# A nanobody against a mycobacterial DUF4242 protein

The starting design was a nanobody (VHH) with no reliably predicted position on its target, a DUF4242 domain-containing protein from Mycobacteriaceae. All structures here were modelled, and every statement about binding is a prediction drawn from those models rather than a measurement.

Target sequence: MAETGAEPTCYLAEWYLPELTEDSVDDLVARLDAAAAVVTDEGTPIRLLVTLSVPTDEVLYGVFNANSRDVVSRTCLAAGAPHQRLSDEIGTRIRLTHP

Starting design: QVQLQESGGGLVQPGSSLRLSCAASGFPFDDYNMHWVRQAPGKGPEWVSIIYSVFGLTNYATSVKGRFSISRDNPSKTLYLQMNSLRPEDSAVYYCARGRSKRSISIGGRGRIAYRGQGTQVTVSS

The predicted pose of the binder on its target:
Amino acid sequence: MAETGAEPTCYLAEWYLPELTEDSVDDLVARLDAAAAVVTDEGTPIRLLVTLSVPTDEVLYGVFNANSRDVVSRTCLAAGAPHQRLSDEIGTRIRLTHP
Amino acid sequence: QVQLQESGGGLVQPGSSLRLSCAASGFPFDDYNMHWVRQAPGKGPEWVSIIYSVFGLTNYATSVKGRFSISRDNPSKTLYLQMNSLRPEDSAVYYCARGRSKRSISIGGRGRIAYRGQGTQVTVSS
Repeated sequence: MAETGAEPTCYLAEWYLPELTEDSVDDLVARLDAAAAVVTDEGTPIRLLVTLSVPTDEVLYGVFNANSRDVVSRTCLAAGAPHQRLSDEIGTRIRLTHP
Repeated sequence: QVQLQESGGGLVQPGSSLRLSCAASGFPFDDYNMHWVRQAPGKGPEWVSIIYSVFGLTNYATSVKGRFSISRDNPSKTLYLQMNSLRPEDSAVYYCARGRSKRSISIGGRGRIAYRGQGTQVTVSS
């Protein structure tokens, strides 16, 4: 009855972004994706699974799948986007309750 | 190179239904939010609907909410718009459009559009 195999190890990164705009979020997401691709191509798997921007709170969240928090932090630094907070080994639950 | 090809438009009577399709190629379709935008003659573009790349989330312009339904089929790289209870003011060229960023959600917004297709004409007239 298990659906997929083991859930990936996930990390939640937070960026506090004063003056957050859709354009600045799009740019940051693109840099994070590119940095993750570079790190993966060098042999260390990491993937940015989803970002969630909350303009009223001036915050961006990013969920990464990676082998360790150090990999996530290095990737964020390589993107020019050091996180303000990184939460280790988070679980995610998504409820899709209807249209 | 991003390609978006709309189809399914036509001339229909008020109260009718139509289903628009959009065939996408040249990019990783599963990763992008997709939109419908429409433009009536002599007017500016009007955003209609979004379907996010994650979680199956959707949103609609108030003018179409409850009548239109957006959906996607990732294996076939196809976006759909089911339009019910069509009205004369729905007459427009309908464009399929791709969002700008991968796997992104914006609370209180809908994101920026980066590409759109050539459009398909929908005319609602008695």

Residues are numbered sequentially along each chain, without an antibody numbering scheme. Each variant was made from, and compared with, the parent sequence, meaning the best design up to that point.

1. Isoleucine 105, in the binder's third antigen-binding loop (CDR3), was mutated to alanine. With the starting design unplaced, the isoleucine had no known partners. Predicted binding was reduced, and the mutation was dropped. The variant also lacked a dependable pose, so contacts could not explain the result.

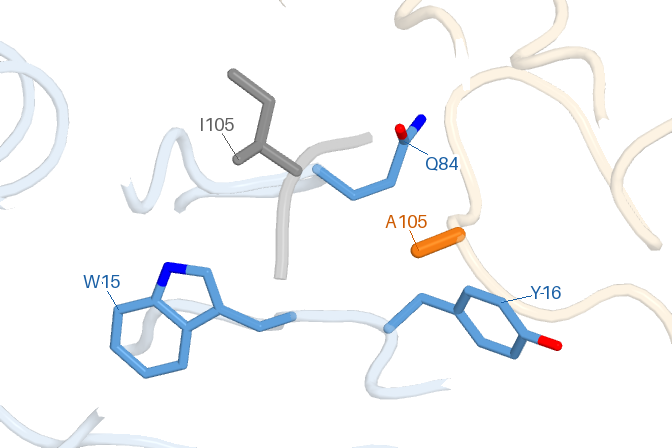
Isoleucine 105 (gray) to alanine (orange), with target Trp15, Tyr16 and Gln84 (blue) and the old binder laid onto the new pose. Dashes in these pictures mark polar contacts in a single prediction; the text counts only contacts that most of the models share.

2. Serine 101, another CDR3 residue with undefined contacts, was changed to histidine. This was expected to reduce affinity, so serine stayed. Histidine replaces a small hydroxyl-bearing side chain with a ring, but the model was too uncertain to show whether size mattered.

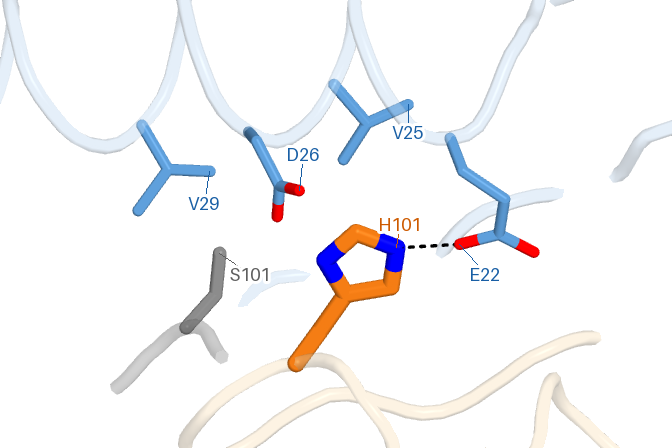
Serine 101 to histidine, with target Glu22, Val25, Asp26 and Val29.

3. The same serine 101 was mutated to tyrosine, which carries its hydroxyl on an aromatic ring. Predicted binding fell, and the parent sequence was kept. No trustworthy pose emerged to account for the loss.

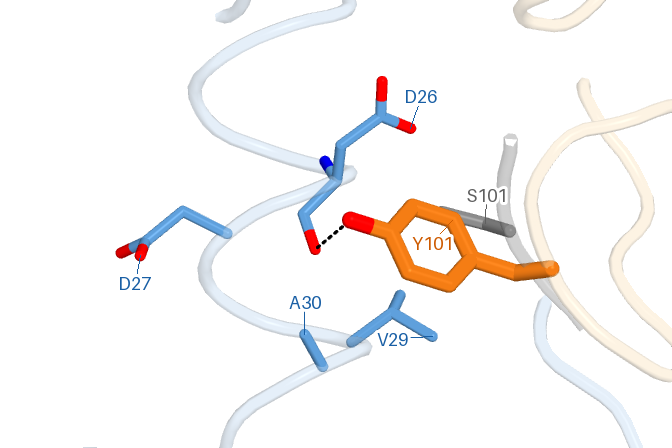
Serine 101 to tyrosine, shown with target Asp26, Asp27, Val29 and Ala30.

4. Mutating arginine 103 to glutamate reversed a charge in CDR3, where the arginine's partners were unresolved. The variant had reduced predicted binding and was set aside. A preference for positive charge here was plausible, though the binder's placement remained unsettled.

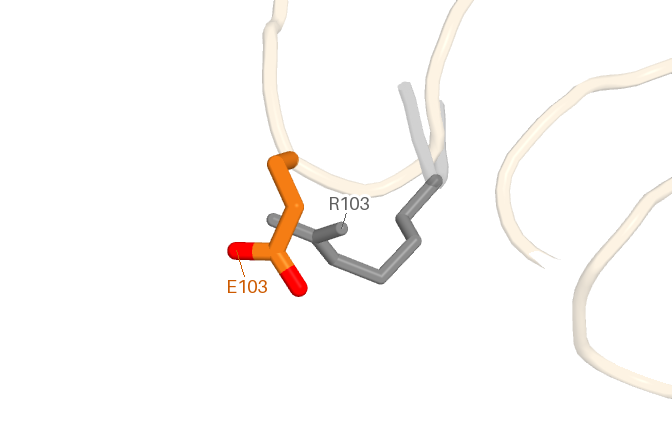
Arginine 103 to glutamate, with the old binder laid onto the new pose and no target residue near enough to draw.

5. Isoleucine 107 to methionine exchanged a branched CDR3 side chain, with no assignable contacts, for a more flexible one. Affinity was expected to decline, and isoleucine was retained. The modelled complex was again too doubtful to supply a reason.

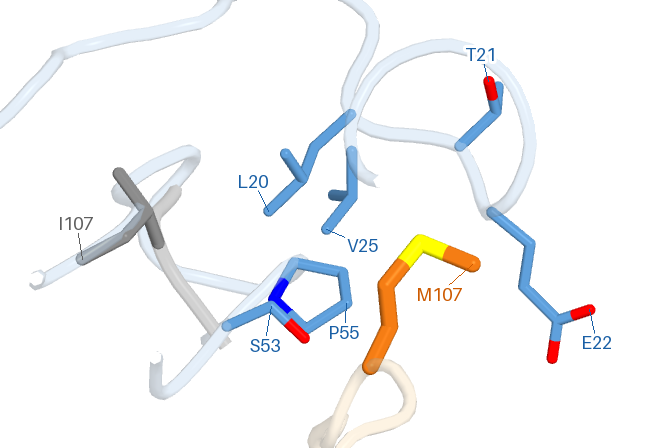
Isoleucine 107 to methionine, with target Glu22, Val25, Ser53 and Pro55 and the old binder laid onto the new pose.

6. Serine 101, still without defined partners, was changed to phenylalanine. Predicted binding was reduced, leaving the parent sequence in place. The variant could not be positioned with confidence, but the losses with histidine, tyrosine and phenylalanine together suggested that rings suited this site poorly.

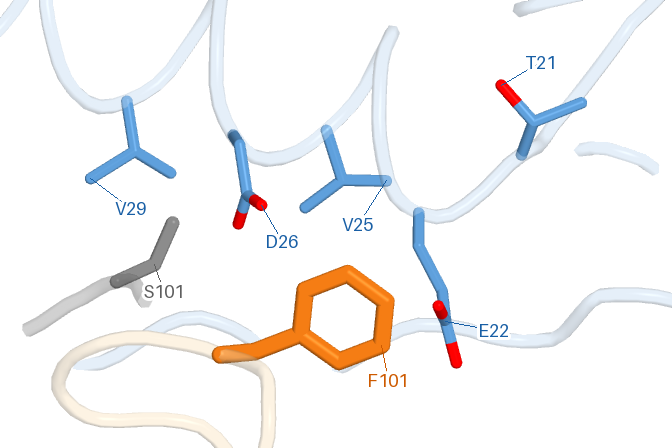
Serine 101 to phenylalanine, with target Thr21, Glu22, Val25, Asp26 and Val29.

7. Lysine 102 to valine replaced a long, charged CDR3 residue, whose contacts were unknown, with a short hydrophobic one. The mutation was expected to reduce affinity and was not kept. Without a settled pose, the cause stayed open.

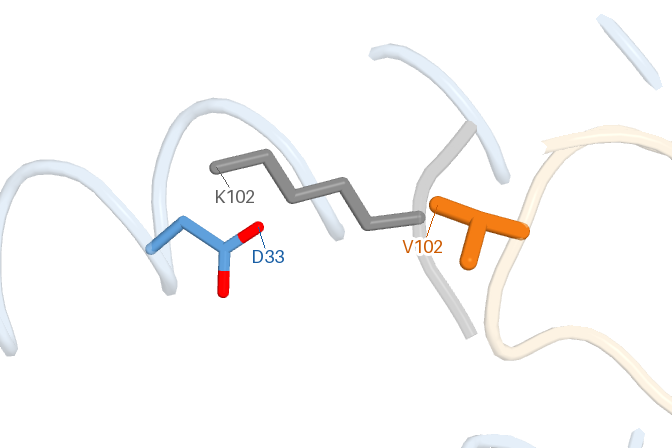
Lysine 102 to valine, with target Asp33.

8. Arginine 112, late in CDR3 and likewise without established contacts, was mutated to asparagine. Predicted binding was improved, and this variant became the parent sequence. The binder now took a well-defined position, with its Asn112 hydrogen bonding to Asp23 and Asp26 on a target helix. The short amide probably fitted the spacing of these carboxylates better than the long arginine could.

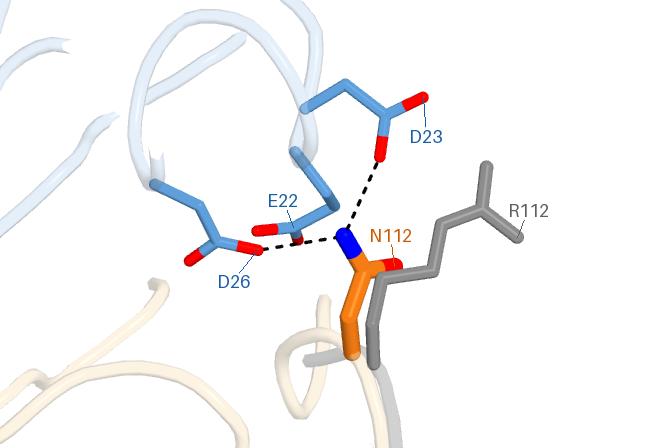
Arginine 112 to asparagine, with target Glu22, Asp23 and Asp26.

9. Lysine 102, which in the new parent sequence only grazed target Val29 and Asp33, was changed to proline. This was expected to enhance affinity, and it was carried forward. Pro102 brushed the same residues just as lightly, so contacts did not explain the gain. Proline restricts backbone rotation and may have steadied the loop in a way valine could not, although valine was tried in a different background.

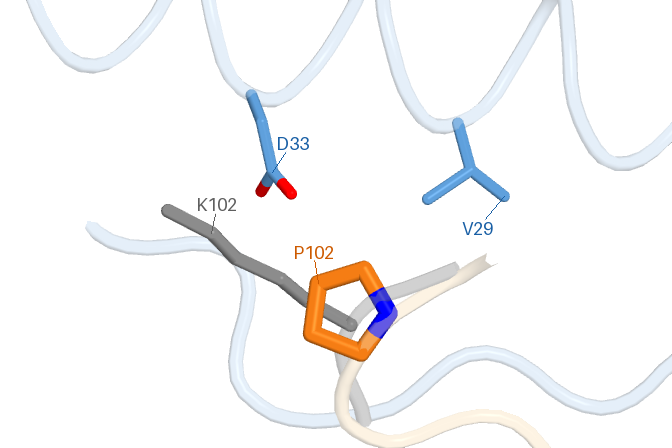
Lysine 102 to proline, with target Val29 and Asp33.

10. Serine 104 to leucine removed a CDR3 hydroxyl that hydrogen bonded to Thr51 on a target strand. Predicted binding improved, and the mutation joined the parent sequence. Leu104 lay against target Val25 and Thr51, spanning helix and strand. Elsewhere, binder Arg100 lost its salt bridge to target Asp27, and target Ser53 lost hydrogen bonds from binder Ser106 and the Ile105 backbone, though its main-chain pairing with Ile105 survived. Burying the leucine apparently outweighed these polar losses.

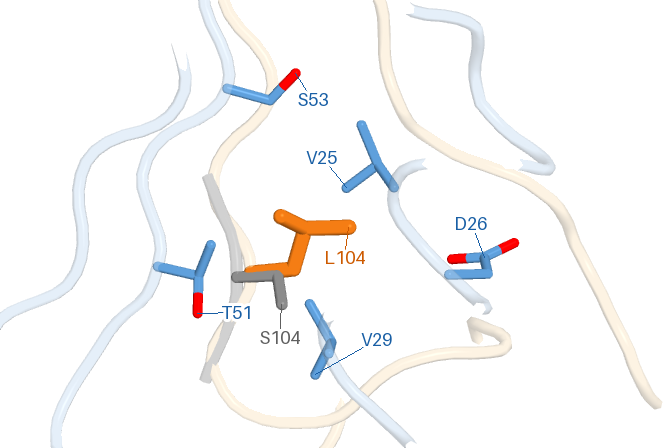
Serine 104 to leucine, with target Val25, Asp26, Val29, Thr51 and Ser53.

11. Glycine 56, in CDR2 and without any consistent target contact, was mutated to aspartate. Predicted binding was essentially unchanged, so glycine stayed. Asp56 made only glancing contact with Pro99 at the target's C-terminus, and was probably too peripheral to matter.

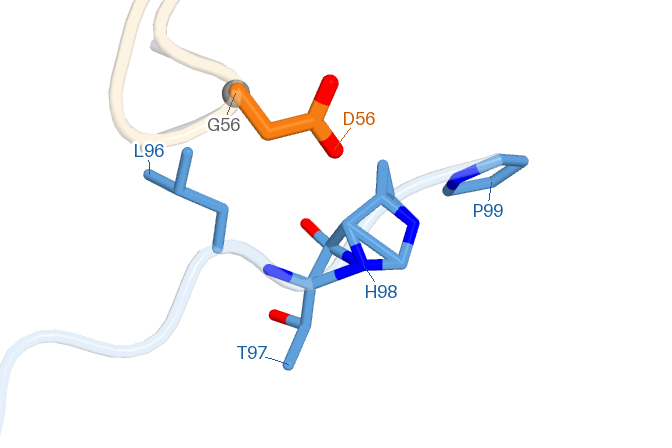
Glycine 56 to aspartate, with target Leu96, Thr97, His98 and Pro99.

12. Isoleucine 105 was changed to serine. The isoleucine rested on target Val50 and Leu52, while its backbone hydrogen bonded to the backbone of target Thr51 and Ser53. Predicted binding was sharply reduced, and the variant was discarded. The binder no longer had a reliable position. Serine can make the same backbone bonds, so the likely cause was loss of the hydrophobic packing that supported them.

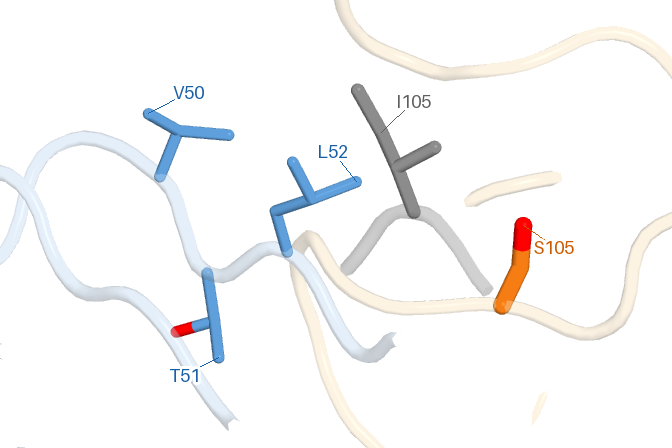
Isoleucine 105 to serine, with target Val50, Thr51 and Leu52 and the variant laid onto the earlier design's pose.

13. Serine 101 to tyrosine was tried in the current parent sequence, where the serine hydrogen bonded to target Asp26 and sat against Val29. The mutation was expected to reduce affinity greatly and was rejected. The defined pose disappeared. Tyrosine was probably too large to sit so close to the helix, with its hydroxyl too far out to replace serine's.

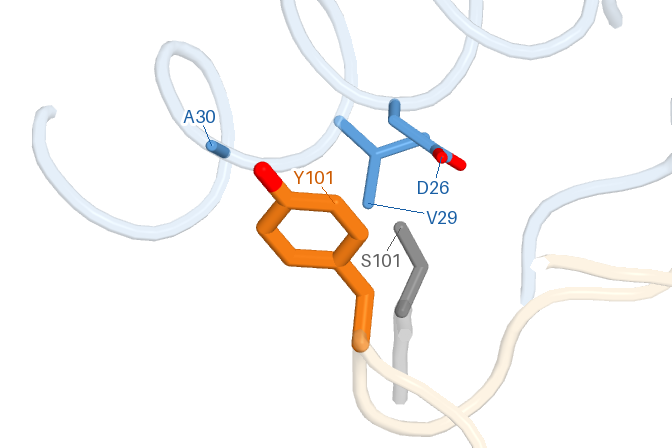
Serine 101 to tyrosine, with target Asp26, Val29 and Ala30.

14. Asparagine 112 to arginine restored the starting residue in place of the amide that bonded to target Asp23 and Asp26. Predicted binding was reduced, and asparagine remained. Arg112 formed a salt bridge with Asp23 and leaned on target Glu22, but the bond to Asp26 was gone, as was the hydrogen bond from the binder's Gly111 backbone to Glu22. Charge attraction seemingly did not repay the disrupted network.

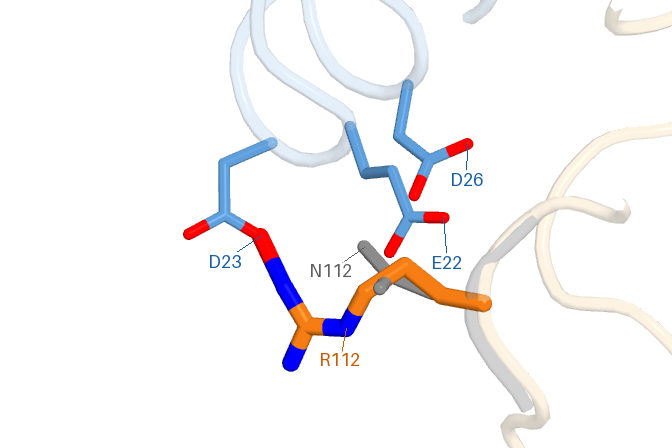
Asparagine 112 to arginine, with target Glu22, Asp23 and Asp26.

15. Isoleucine 105, seated on target Val50 and Leu52, was mutated to methionine. Expected affinity dropped, so the parent sequence stood. Met105 kept the backbone bonds to target Thr51 and Ser53 but lost the side-chain packing. Binder Val54 gained contact with target Val50, and binder Arg100 regained its salt bridge to Asp27, without making up the difference. Alongside alanine and serine, this suggested that the site favored isoleucine's branched shape as well as its hydrophobic bulk.

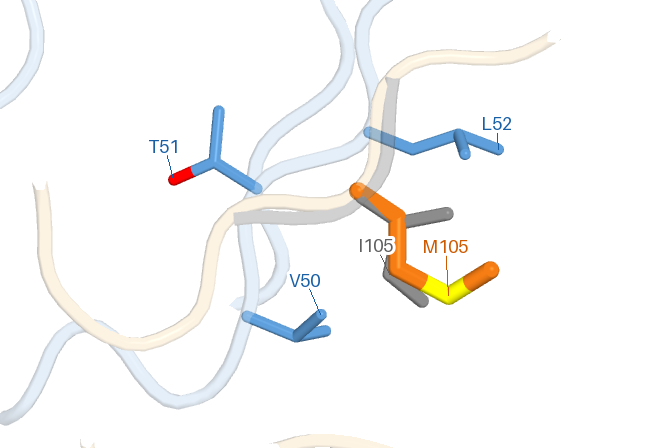
Isoleucine 105 to methionine, with target Val50, Thr51 and Leu52.

16. Serine 101 to valine put a small nonpolar group where serine bonded to target Asp26 and touched Val29. Predicted binding was reduced, and serine was kept. Val101 contacted target Glu22, Val25, Asp26 and Val29, but its side chain could not hydrogen bond. Binder Arg100 and Pro102 gained packing on target Asp23 and Val29 respectively, and the Asn112 backbone replaced that of Gly111 in bonding to target Glu22. Meanwhile, binder Leu104 left Val25 and Asn112 lost its bond to Asp23. As the ring substitutions had hinted, extra bulk without serine's hydrogen bond probably unseated the loop.

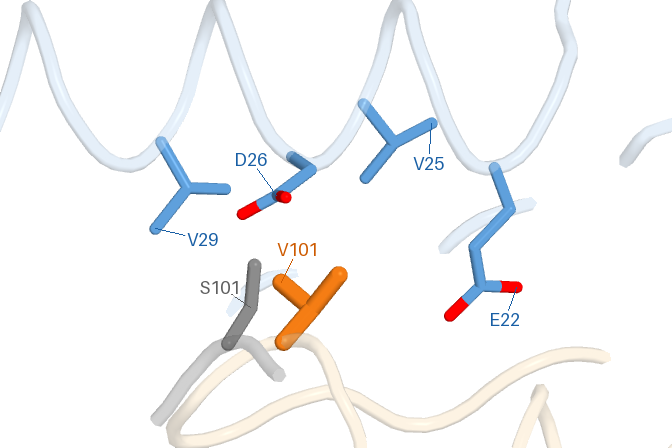
Serine 101 to valine, with target Glu22, Val25, Asp26 and Val29.

The best design was variant 10, combining arginine 112 to asparagine, lysine 102 to proline and serine 104 to leucine. Its predicted binding was greatly improved over the start, and its interface was modelled with confidence.

Final design: QVQLQESGGGLVQPGSSLRLSCAASGFPFDDYNMHWVRQAPGKGPEWVSIIYSVFGLTNYATSVKGRFSISRDNPSKTLYLQMNSLRPEDSAVYYCARGRSPRLISIGGRGNIAYRGQGTQVTVSS

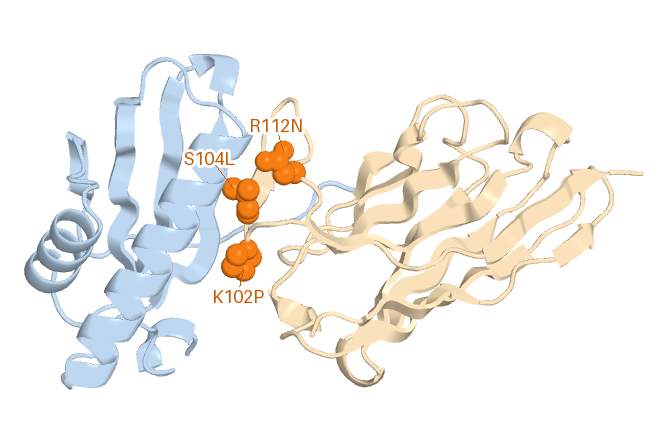
The whole final complex, with the target pale blue, the binder pale orange and side chains that differ from the start as orange spheres.

The predictions favor a CDR3 that engages both a strand and a helix of this target. Along the strand, binder Arg103, Ile105 and Ile107 paired their backbones with target Thr51 and Ser53. Branched hydrophobic side chains are favored at 105, over target Val50 and Leu52, and at 107, over Leu52 and Val54. Arginine suits 103, where it formed a salt bridge with target Asp33, bonded to the Leu48 backbone and lay against Leu49. Leucine suits 104, between target Val25 and Thr51.

At the acidic helix, the models favor compact polar residues: binder Ser101 for target Asp26, and Asn112 for Asp23 and Asp26, with the Gly111 backbone reaching Glu22. Proline is preferred at 102, perhaps for loop shape. Binder Arg100 also rested on target Asp26, and Phe55 of CDR2 covered target Ile94 and Leu96, though neither binder residue was varied.

The predictions argue against rings or valine at 101, glutamate at 103, small side chains at 105, methionine at 105 or 107, and arginine at 112, despite the negative charge facing it.